Minibinder substitutions against a bacterial Cache 3/Cache 2 fusion domain-containing protein

Target sequence, possibly a single domain of the protein: MASLKSKTEKLGAAKIEGEDMVVGKSVPALYFGTKKMNNNYAVVDEVKNEVSSTATLFVKSGEDFVRVATNVQKDDGSRAIGTVLDPQGKAVAAIRSDKSYYGEANILGKPYVTGYEPIRDLSGKVIGIYYVGYAKTQ

Starting minibinder, 83 residues: SAEDERELEAIKDEFNEAVRQDAPSAAFQRVRDKFDRLARRVRAEGNDPQLYKIVLFFLGFAEEMVEEAREEERRARRRRRRQ

Structure prediction before any mutation:
């Protein structure tokens, strides 16, 4: 978590500015300073290279949170961008209550140890989610 | 070193089991202290800055799980008082 937050926070303040396409879906565009995070994998891949963790940035889109940058892979090896955080899960419930969630979660049908923390703009409004985690070995 | 990496994997196995069992805060505290000691040793050796960052990542996870377990224990005490 600290690695992901540090790498984004050094770019500047978090904000939503306009919209962008993620896998054919128009969603709010997340920025840190002047850097747009939608479809930008530099930060999440740097986190993986440093600490071997999965990492994701979500953007709030309506009542859902959409993966706009991730190093989590689907079974075909492509990035799991454009998918939503489980609207029935403990993580989204915590985030909607302005809380973090640390614990187990299933991601694409596989068990992970996970941490989710809100991304806030300068007004304190939750505009997205930081995620880090790792797959549990069976 | 290979010894440090083996120790990291052993502590991770203990941590994963504690998460799976929804263990009490004391179990997460013990795991947290093991990650902290390993982090200090790897830092003192000074020859593997990437391993140090990896151990700090798990230390941070363990610290969050201590707090989660403490919160659940507080909630459980409140439920018992309502009888």
């Amino acid at each position: 978590m600290a690695s992901l937050k540090s790498k984004t926070e050094k770019l500047g303040a978090a904000k939503i500015e306009g919209e962008d396409m993620v896998v054919g879906k128009s969603v709010p565009a997340l920025y840190f300073g002047t850097k747009k995070m939608n479809n930008n994998y530099a930060v999440v891949d740097e986190v993986k290279n440093e600490v071997s963790s999965t990492a994701t940035l979500f953007v709030k889109s309506g009542e859902d949170f959409v993966r706009v940058a991730t190093n989590v892979q689907k079974d075909d090896g492509s990035r799991a961008i454009g998918t939503v955080l489980d609207p029935q899960g403990k993580a989204v419930a915590a985030i909607r209550s302005d809380k973090s969630y640390y614990g187990e979660a299933n991601i694409l049908g596989k068990p992970y140890v996970t941490g989710y923390e809100p991304i806030r703009d300068l007004s304190g409004k939750v505009i997205g989610i930081y995620y880090v985690g790792y797959a549990k070995t069976q | 070193s290979a010894e440090d990496e083996r120790e990291l994997e052993a502590i991770k196995d203990e941590f994963n089991e504690a998460v799976r069992q929804d263990a009490p805060s004391a179990a997460f505290q013990r795991v947290r202290d093991k990650f902290d000691r390993l982090a200090r040793r790897v830092r003192a050796e000074g020859n593997d800055p990437q391993l140090y960052k990896i151990v700090l990542f798990f230390l941070g996870f363990a610290e969050e799980m201590v707090e989660e377990a403490r919160e659940e224990e507080r909630r459980a005490r409140r439920r018992r008082r309502r009888q």

The site lay on the target's strands, around Tyr102, Val113, Val132 and Tyr134, and extended to a helix carrying Glu50 and Val51. The binder met it mainly with helix 3, helped by helix 1. All structures and binding changes here were predicted by computer, and none was measured. Each mutant was built from the working design, the best binder up to that point, and compared with it.

The first mutant combined glutamine 50 to asparagine with phenylalanine 61 to tryptophan, and computed binding went down sharply. In the starting binder, Gln50 hydrogen-bonded to the backbone of the target's Asn49, while Phe61 lay against the target's Tyr102, Val113, Thr114, Val132, Gly133 and Tyr134. The mutant could not be placed reliably. Tryptophan may have been too bulky, or asparagine too short.

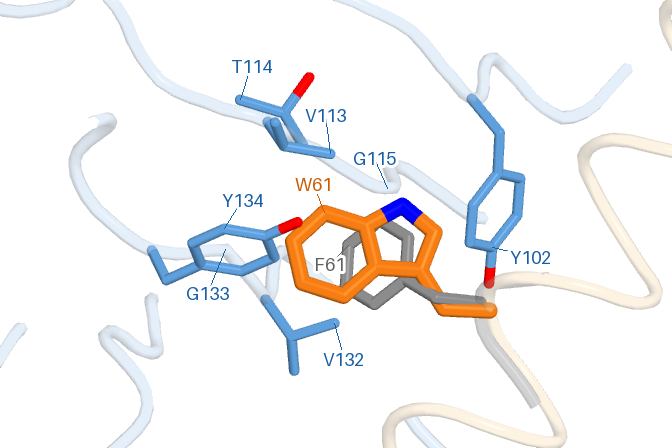
Phenylalanine 61 to tryptophan, overlaid on the earlier pose near Tyr102, Val113 and Tyr134, with the old side chain gray, the new one orange and target residues blue. These views use one predicted model apiece and draw its polar contacts as dashes; the discussion ignores those that don't recur across predictions.

Phenylalanine 61 to leucine, on its own, also brought computed binding far down and left the binding position uncertain. Leucine is hydrophobic but smaller and not flat, which suggested that this patch needed the broad face of a ring.

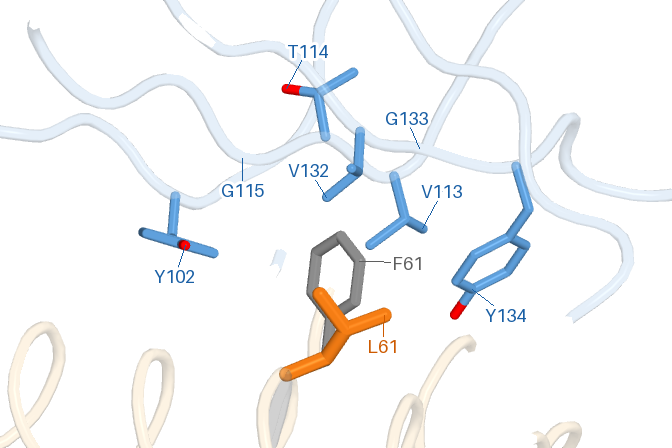
Phenylalanine 61 to leucine, overlaid on the earlier pose beside the target's Tyr102, Val113, Val132 and Tyr134.

With phenylalanine 15 to methionine, computed binding went down. The binder's Phe15, in helix 1, had only grazed the target's Val113 and Tyr134, yet the mutant had no dependable pose. Such light contacts did not explain the loss.

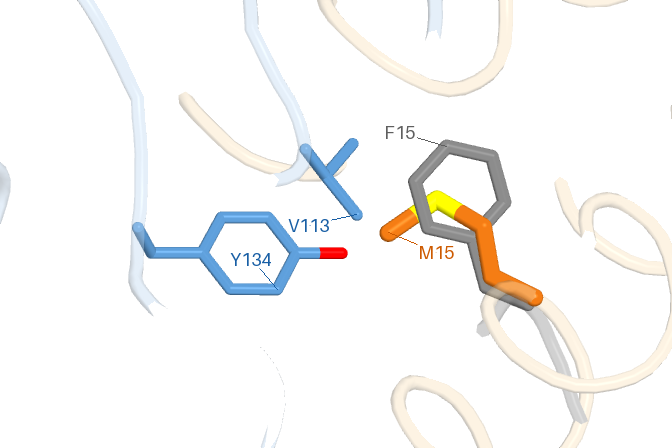
Phenylalanine 15 to methionine, overlaid on the earlier pose near the target's Val113 and Tyr134.

Isoleucine 54 to leucine lowered computed binding. The binder's Ile54, in helix 3, had rested against the target's Val51, which leucine only brushed. The two side chains are the same size, so moving the branch away from the backbone probably spoiled the fit.

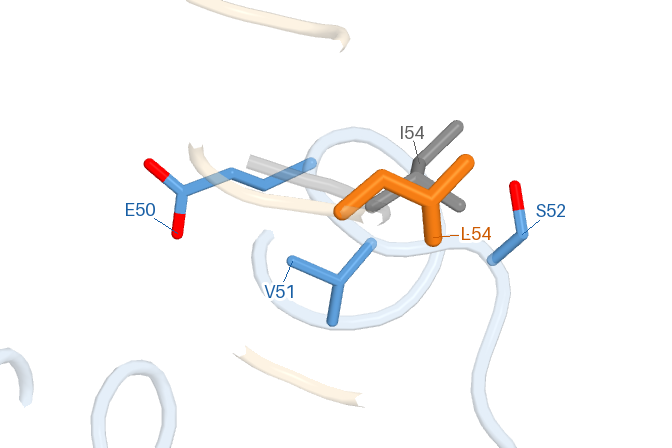
Isoleucine 54 to leucine, with the target's Glu50, Val51 and Ser52.

Phenylalanine 15 to leucine, together with glutamate 64 to glycine, sent computed binding up, and both entered the working design. Leu15 stayed in faint contact with the target's Tyr134. Glu64 had leaned on the target's Tyr102 but sat close to its Glu117, and glycine removed that pairing of negative charges while keeping little contact with Tyr102. The binder's Val19 and Glu68 gained packing on the target's Val113 and Tyr101, respectively. Relief of repulsion was a plausible cause, though neither substitution was tested alone.

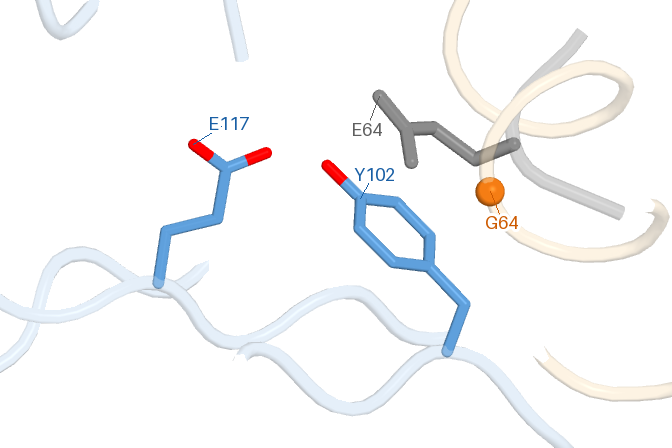
Glutamate 64 to glycine, with the target's Tyr102 and Glu117.

For phenylalanine 58 to tyrosine with glycine 64 to asparagine, computed binding fell steeply. Binder residue 58 still lay against the target's Tyr134, and Asn64 restored packing on Tyr102. However, the contacts gained by Val19 and Glu68 disappeared, and Phe61 lost the target's Gly133. The added hydroxyl or the side chain at 64 may have nudged the binder out of place.

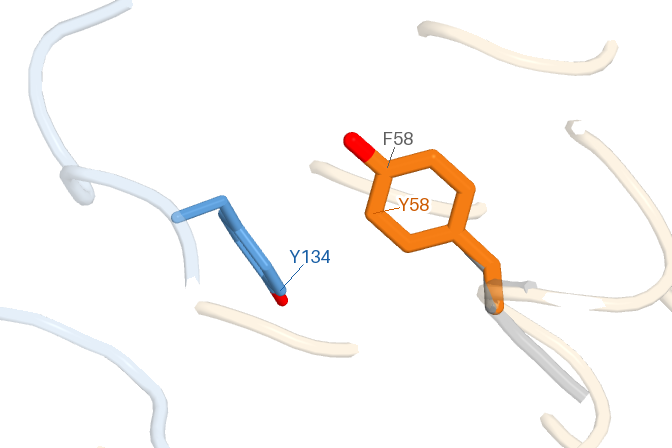
Phenylalanine 58 to tyrosine, beside the target's Tyr134.

Phenylalanine 57 to isoleucine plus glutamate 68 to leucine drove computed binding far down. In helix 3, Phe57 had covered the target's Val51, Ser53 and Val132, and Glu68 had lain against its Tyr101 and Tyr102. No reliable arrangement emerged for the mutant. Isoleucine may have lacked the ring's reach, although Leu68 could also have contributed.

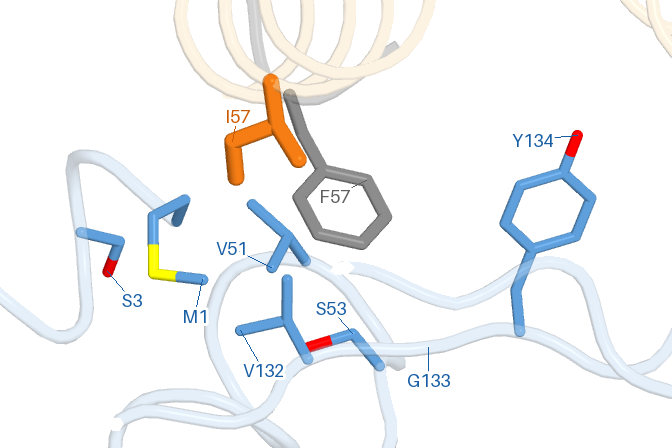
Phenylalanine 57 to isoleucine, overlaid on the earlier pose near the target's Val51, Ser53 and Val132.

Arginine 20 to histidine and glutamate 68 to glutamine together raised computed binding, and both were kept. Arg20, in helix 1, had just reached the target's Lys136, whereas His20 settled against its Glu104. Gln68 gave up Tyr101 but stayed on Tyr102 and hydrogen-bonded to its backbone, something an amide is suited to because it can both donate and accept. The binder's Phe57 also picked up the target's Tyr134, and Val19 traded Val113 for Gly103. Either substitution could have supplied the gain.

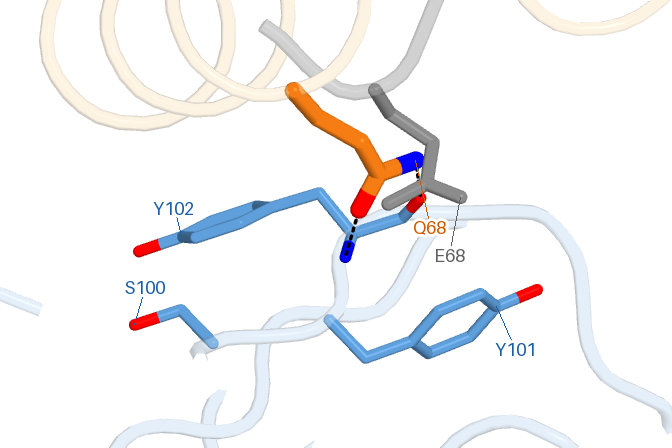
Glutamate 68 to glutamine, with the target's Ser100, Tyr101 and Tyr102.

When glutamine 68 to phenylalanine was paired with glutamate 71 to tryptophan, computed binding went down. Phe68 lay against the target's Tyr101 and Tyr102 but could not keep the backbone hydrogen bond, and Trp71 replaced a salt bridge to the target's Lys99 with simple packing. The binder's Val19 regained Val113, while Ile54 lost Val51. The rings apparently did not make up for the polar interactions they displaced.

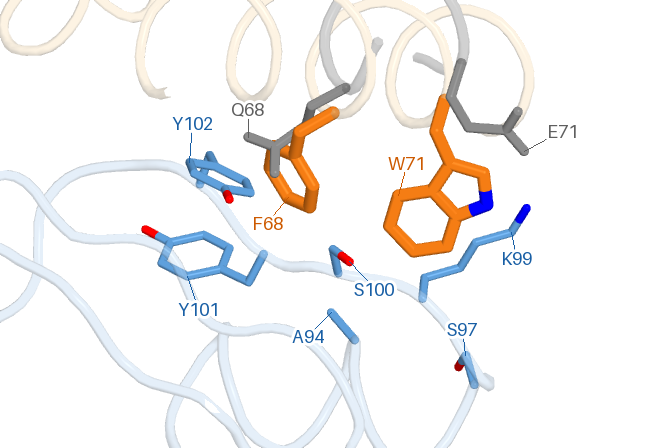
Glutamine 68 to phenylalanine and glutamate 71 to tryptophan, with the target's Lys99, Tyr101 and Tyr102.

Isoleucine 54 to valine left computed binding about level and was not adopted. Valine still sat against the target's Val51. Like isoleucine, and unlike leucine, it branches next to the backbone, so shape seemed to matter more here than length.

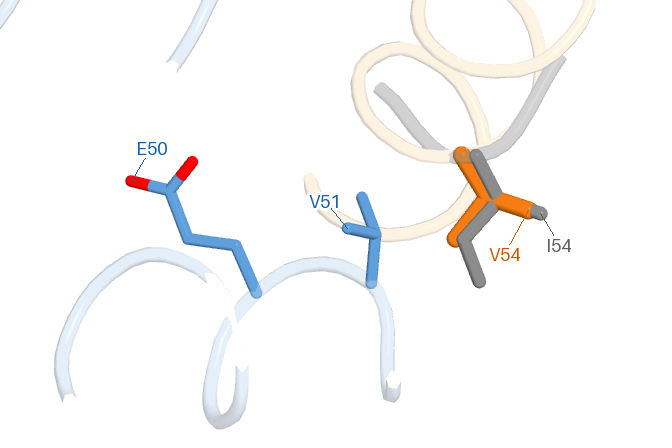
Isoleucine 54 to valine, with the target's Glu50 and Val51.

Phenylalanine 57 to leucine with glutamate 71 to lysine produced a large drop in computed binding, and the complex could not be modelled with confidence. The binder lost the ring that had spanned the target's Val51, Ser53, Val132 and Tyr134, and a positive charge replaced the salt-bridge partner of the target's Lys99. Either could have been costly.

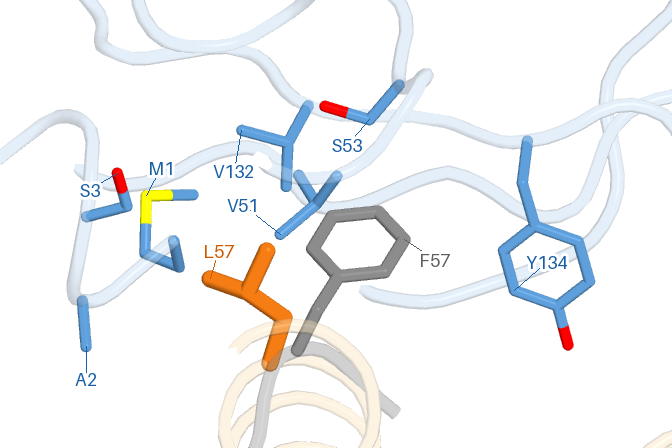
Phenylalanine 57 to leucine, overlaid on the earlier pose near the target's Val51, Ser53, Val132 and Tyr134.

After glutamine 50 to lysine and lysine 53 to serine, computed binding hardly moved, and the working design stayed as it was. Binder residue 50 only skimmed the target's Asn49 and Glu50 in either form. The binder's Lys53 had packed against Glu50 and formed a salt bridge with it, and serine kept only light contact there. That bridge may have been worth little, or the new lysine nearby may have compensated.

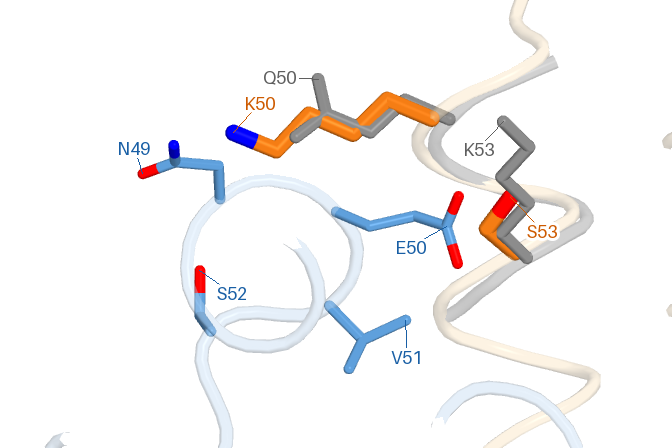
Glutamine 50 to lysine and lysine 53 to serine, with the target's Asn49, Glu50, Val51 and Ser52.

Leucine 15 to tyrosine combined with lysine 53 to tyrosine took computed binding a long way down. Leu15 had lightly touched the target's Tyr134, and Lys53 had paired with its Glu50, but the mutant's placement was unclear. Since the previous mutant had tolerated losing that salt bridge, poor accommodation of one of the tyrosines seemed the likelier cause.

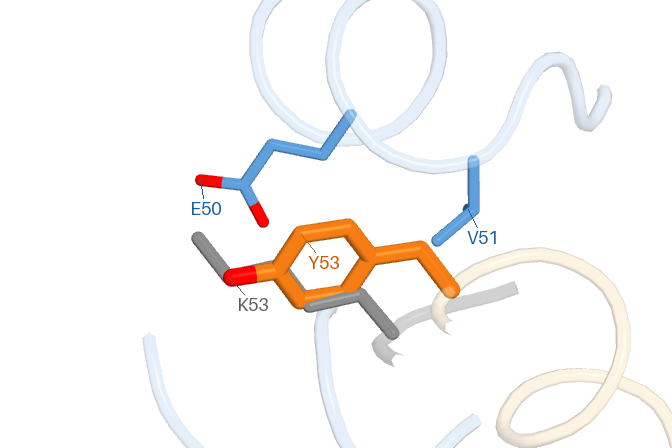
Lysine 53 to tyrosine, with the target's Glu50 and Val51.

Under phenylalanine 61 to tyrosine and glycine 64 to leucine, computed binding dropped heavily, with no trustworthy pose. Tyrosine added a hydroxyl, which is costly to bury without a partner, to the ring on the patch around the target's Val113. Leucine added bulk beside the target's Tyr102. Their effects could not be separated.

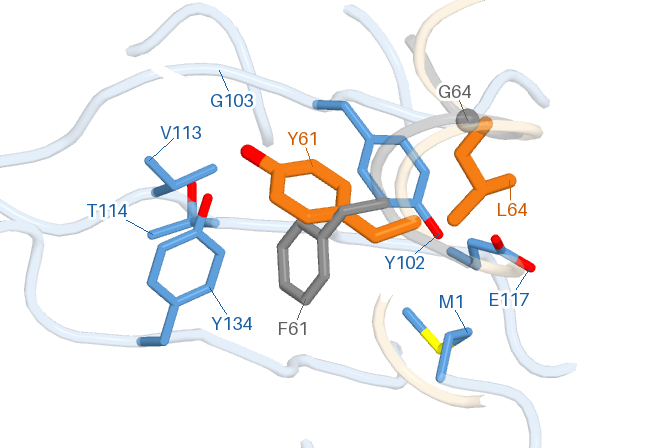
Phenylalanine 61 to tyrosine and glycine 64 to leucine, overlaid on the earlier pose near the target's Tyr102, Val113, Glu117 and Tyr134.

Methionine 65 to arginine made little difference to computed binding and was set aside. Like Met65, the arginine in helix 3 lay along the target's Tyr102, and it added a hydrogen bond to Ser100. The binder adopted a different pose, however, so that bond was not simply an addition to the old interface.

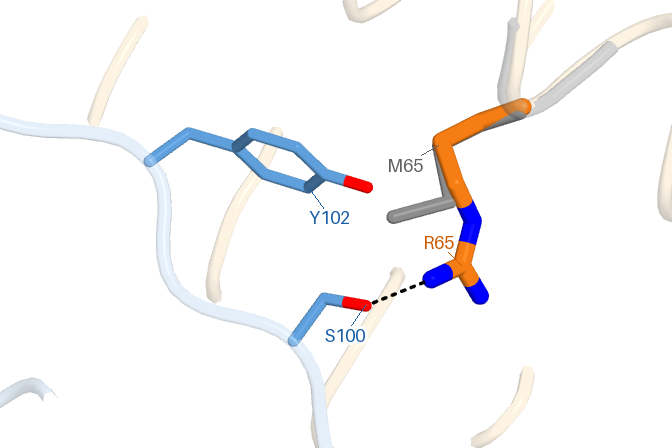
Methionine 65 to arginine beside the target's Ser100 and Tyr102, with the old binder overlaid on the new pose.

Asparagine 16 to tyrosine alongside glycine 64 to phenylalanine cut computed binding severely and left the docking unresolved. The binder's Asn16, in helix 1, had hydrogen-bonded to the target's Tyr134, and Gly64 had left room beside Tyr102. A lost bond, crowding, or both could have been responsible.

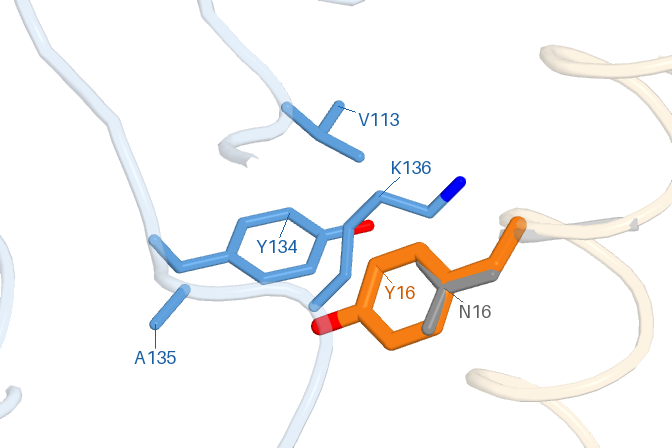
Asparagine 16 to tyrosine, overlaid on the earlier pose near the target's Val113, Tyr134 and Lys136.

With methionine 65 to phenylalanine, computed binding went up, and the substitution joined the working design. Methionine had packed against the target's Tyr102, while the ring also reached Gly103 and Val113, although the binder's Val19 lost Gly103. Glycine leaves a strand's surface open, and a flat ring probably covered that spot better than methionine or arginine.

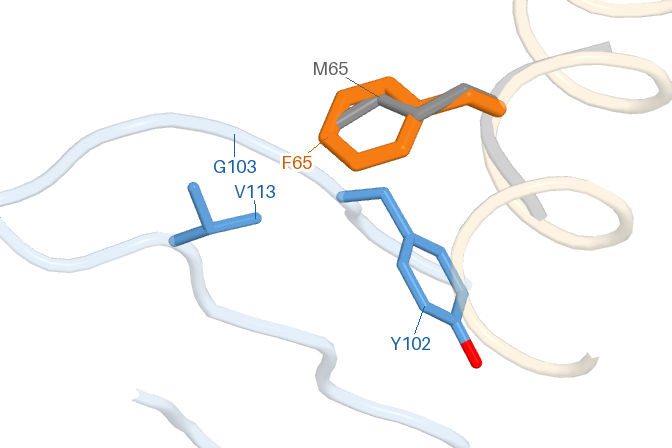
Methionine 65 to phenylalanine, with the target's Tyr102, Gly103 and Val113.

Alanine 27 to glutamate left computed binding essentially unchanged and was not kept. The position lay in the binder's helix 2, and neither side chain made consistent contact with the target.

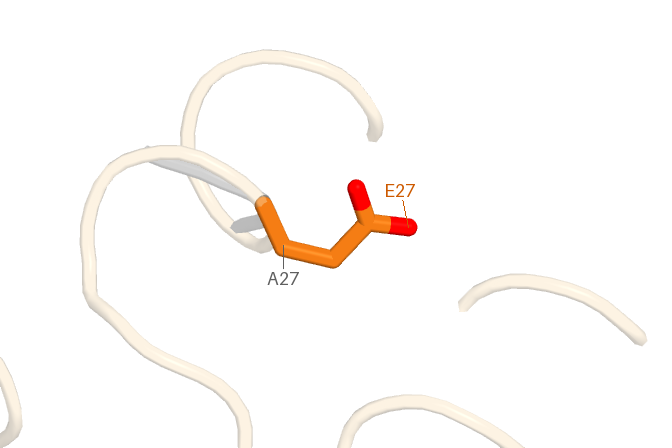
Alanine 27 to glutamate, with no target residue near enough to be drawn.

The best design overall carried Leu15, His20, Gly64, Phe65 and Gln68. Its computed binding was far above that of the starting binder, and its interface was predicted with confidence.

Final sequence: SAEDERELEAIKDELNEAVHQDAPSAAFQRVRDKFDRLARRVRAEGNDPQLYKIVLFFLGFAEGFVEQAREEERRARRRRRRQ

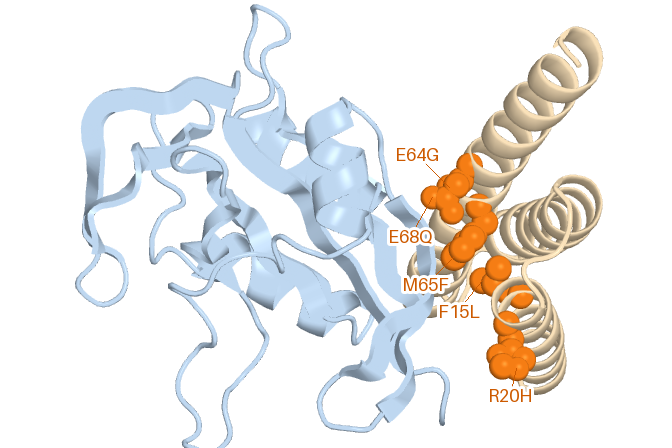
The final complex, with the target pale blue, the binder pale orange and the side chains that differ from the start as orange spheres.

The predictions favored a row of phenylalanines on the binder's helix 3. Phe61 covered the target's strands around Tyr102, Val113, Val132 and Tyr134, and Phe65 extended that cover over Gly103. Phe57 reached from the target's Val51 to Tyr134, with Phe58 also against Tyr134. The evidence was firmest at 61 and 65, since 57 and 58 were changed only in pairs. Binder position 54 suited isoleucine or valine against the target's Val51.

Around this core, the favored binder had Asn16 hydrogen-bonded to the target's Tyr134, Gln68 bonded to the backbone of Tyr102, and Val19 against Glu104. It paired Leu15 with Gly64, which kept bulk and negative charge away from the target's Tyr102 and Glu117. Binder positions 27, 50 and 53 tolerated some polar substitutions. The predictions argued against leucine at 54 or 61 and methionine at 15. Less conclusively, because they came from paired substitutions, they also argued against an aliphatic side chain at 57, tyrosine at 58, tyrosine or tryptophan at 61, refilling position 64, and exchanging the polar residues at 16, 68 and 71 for rings.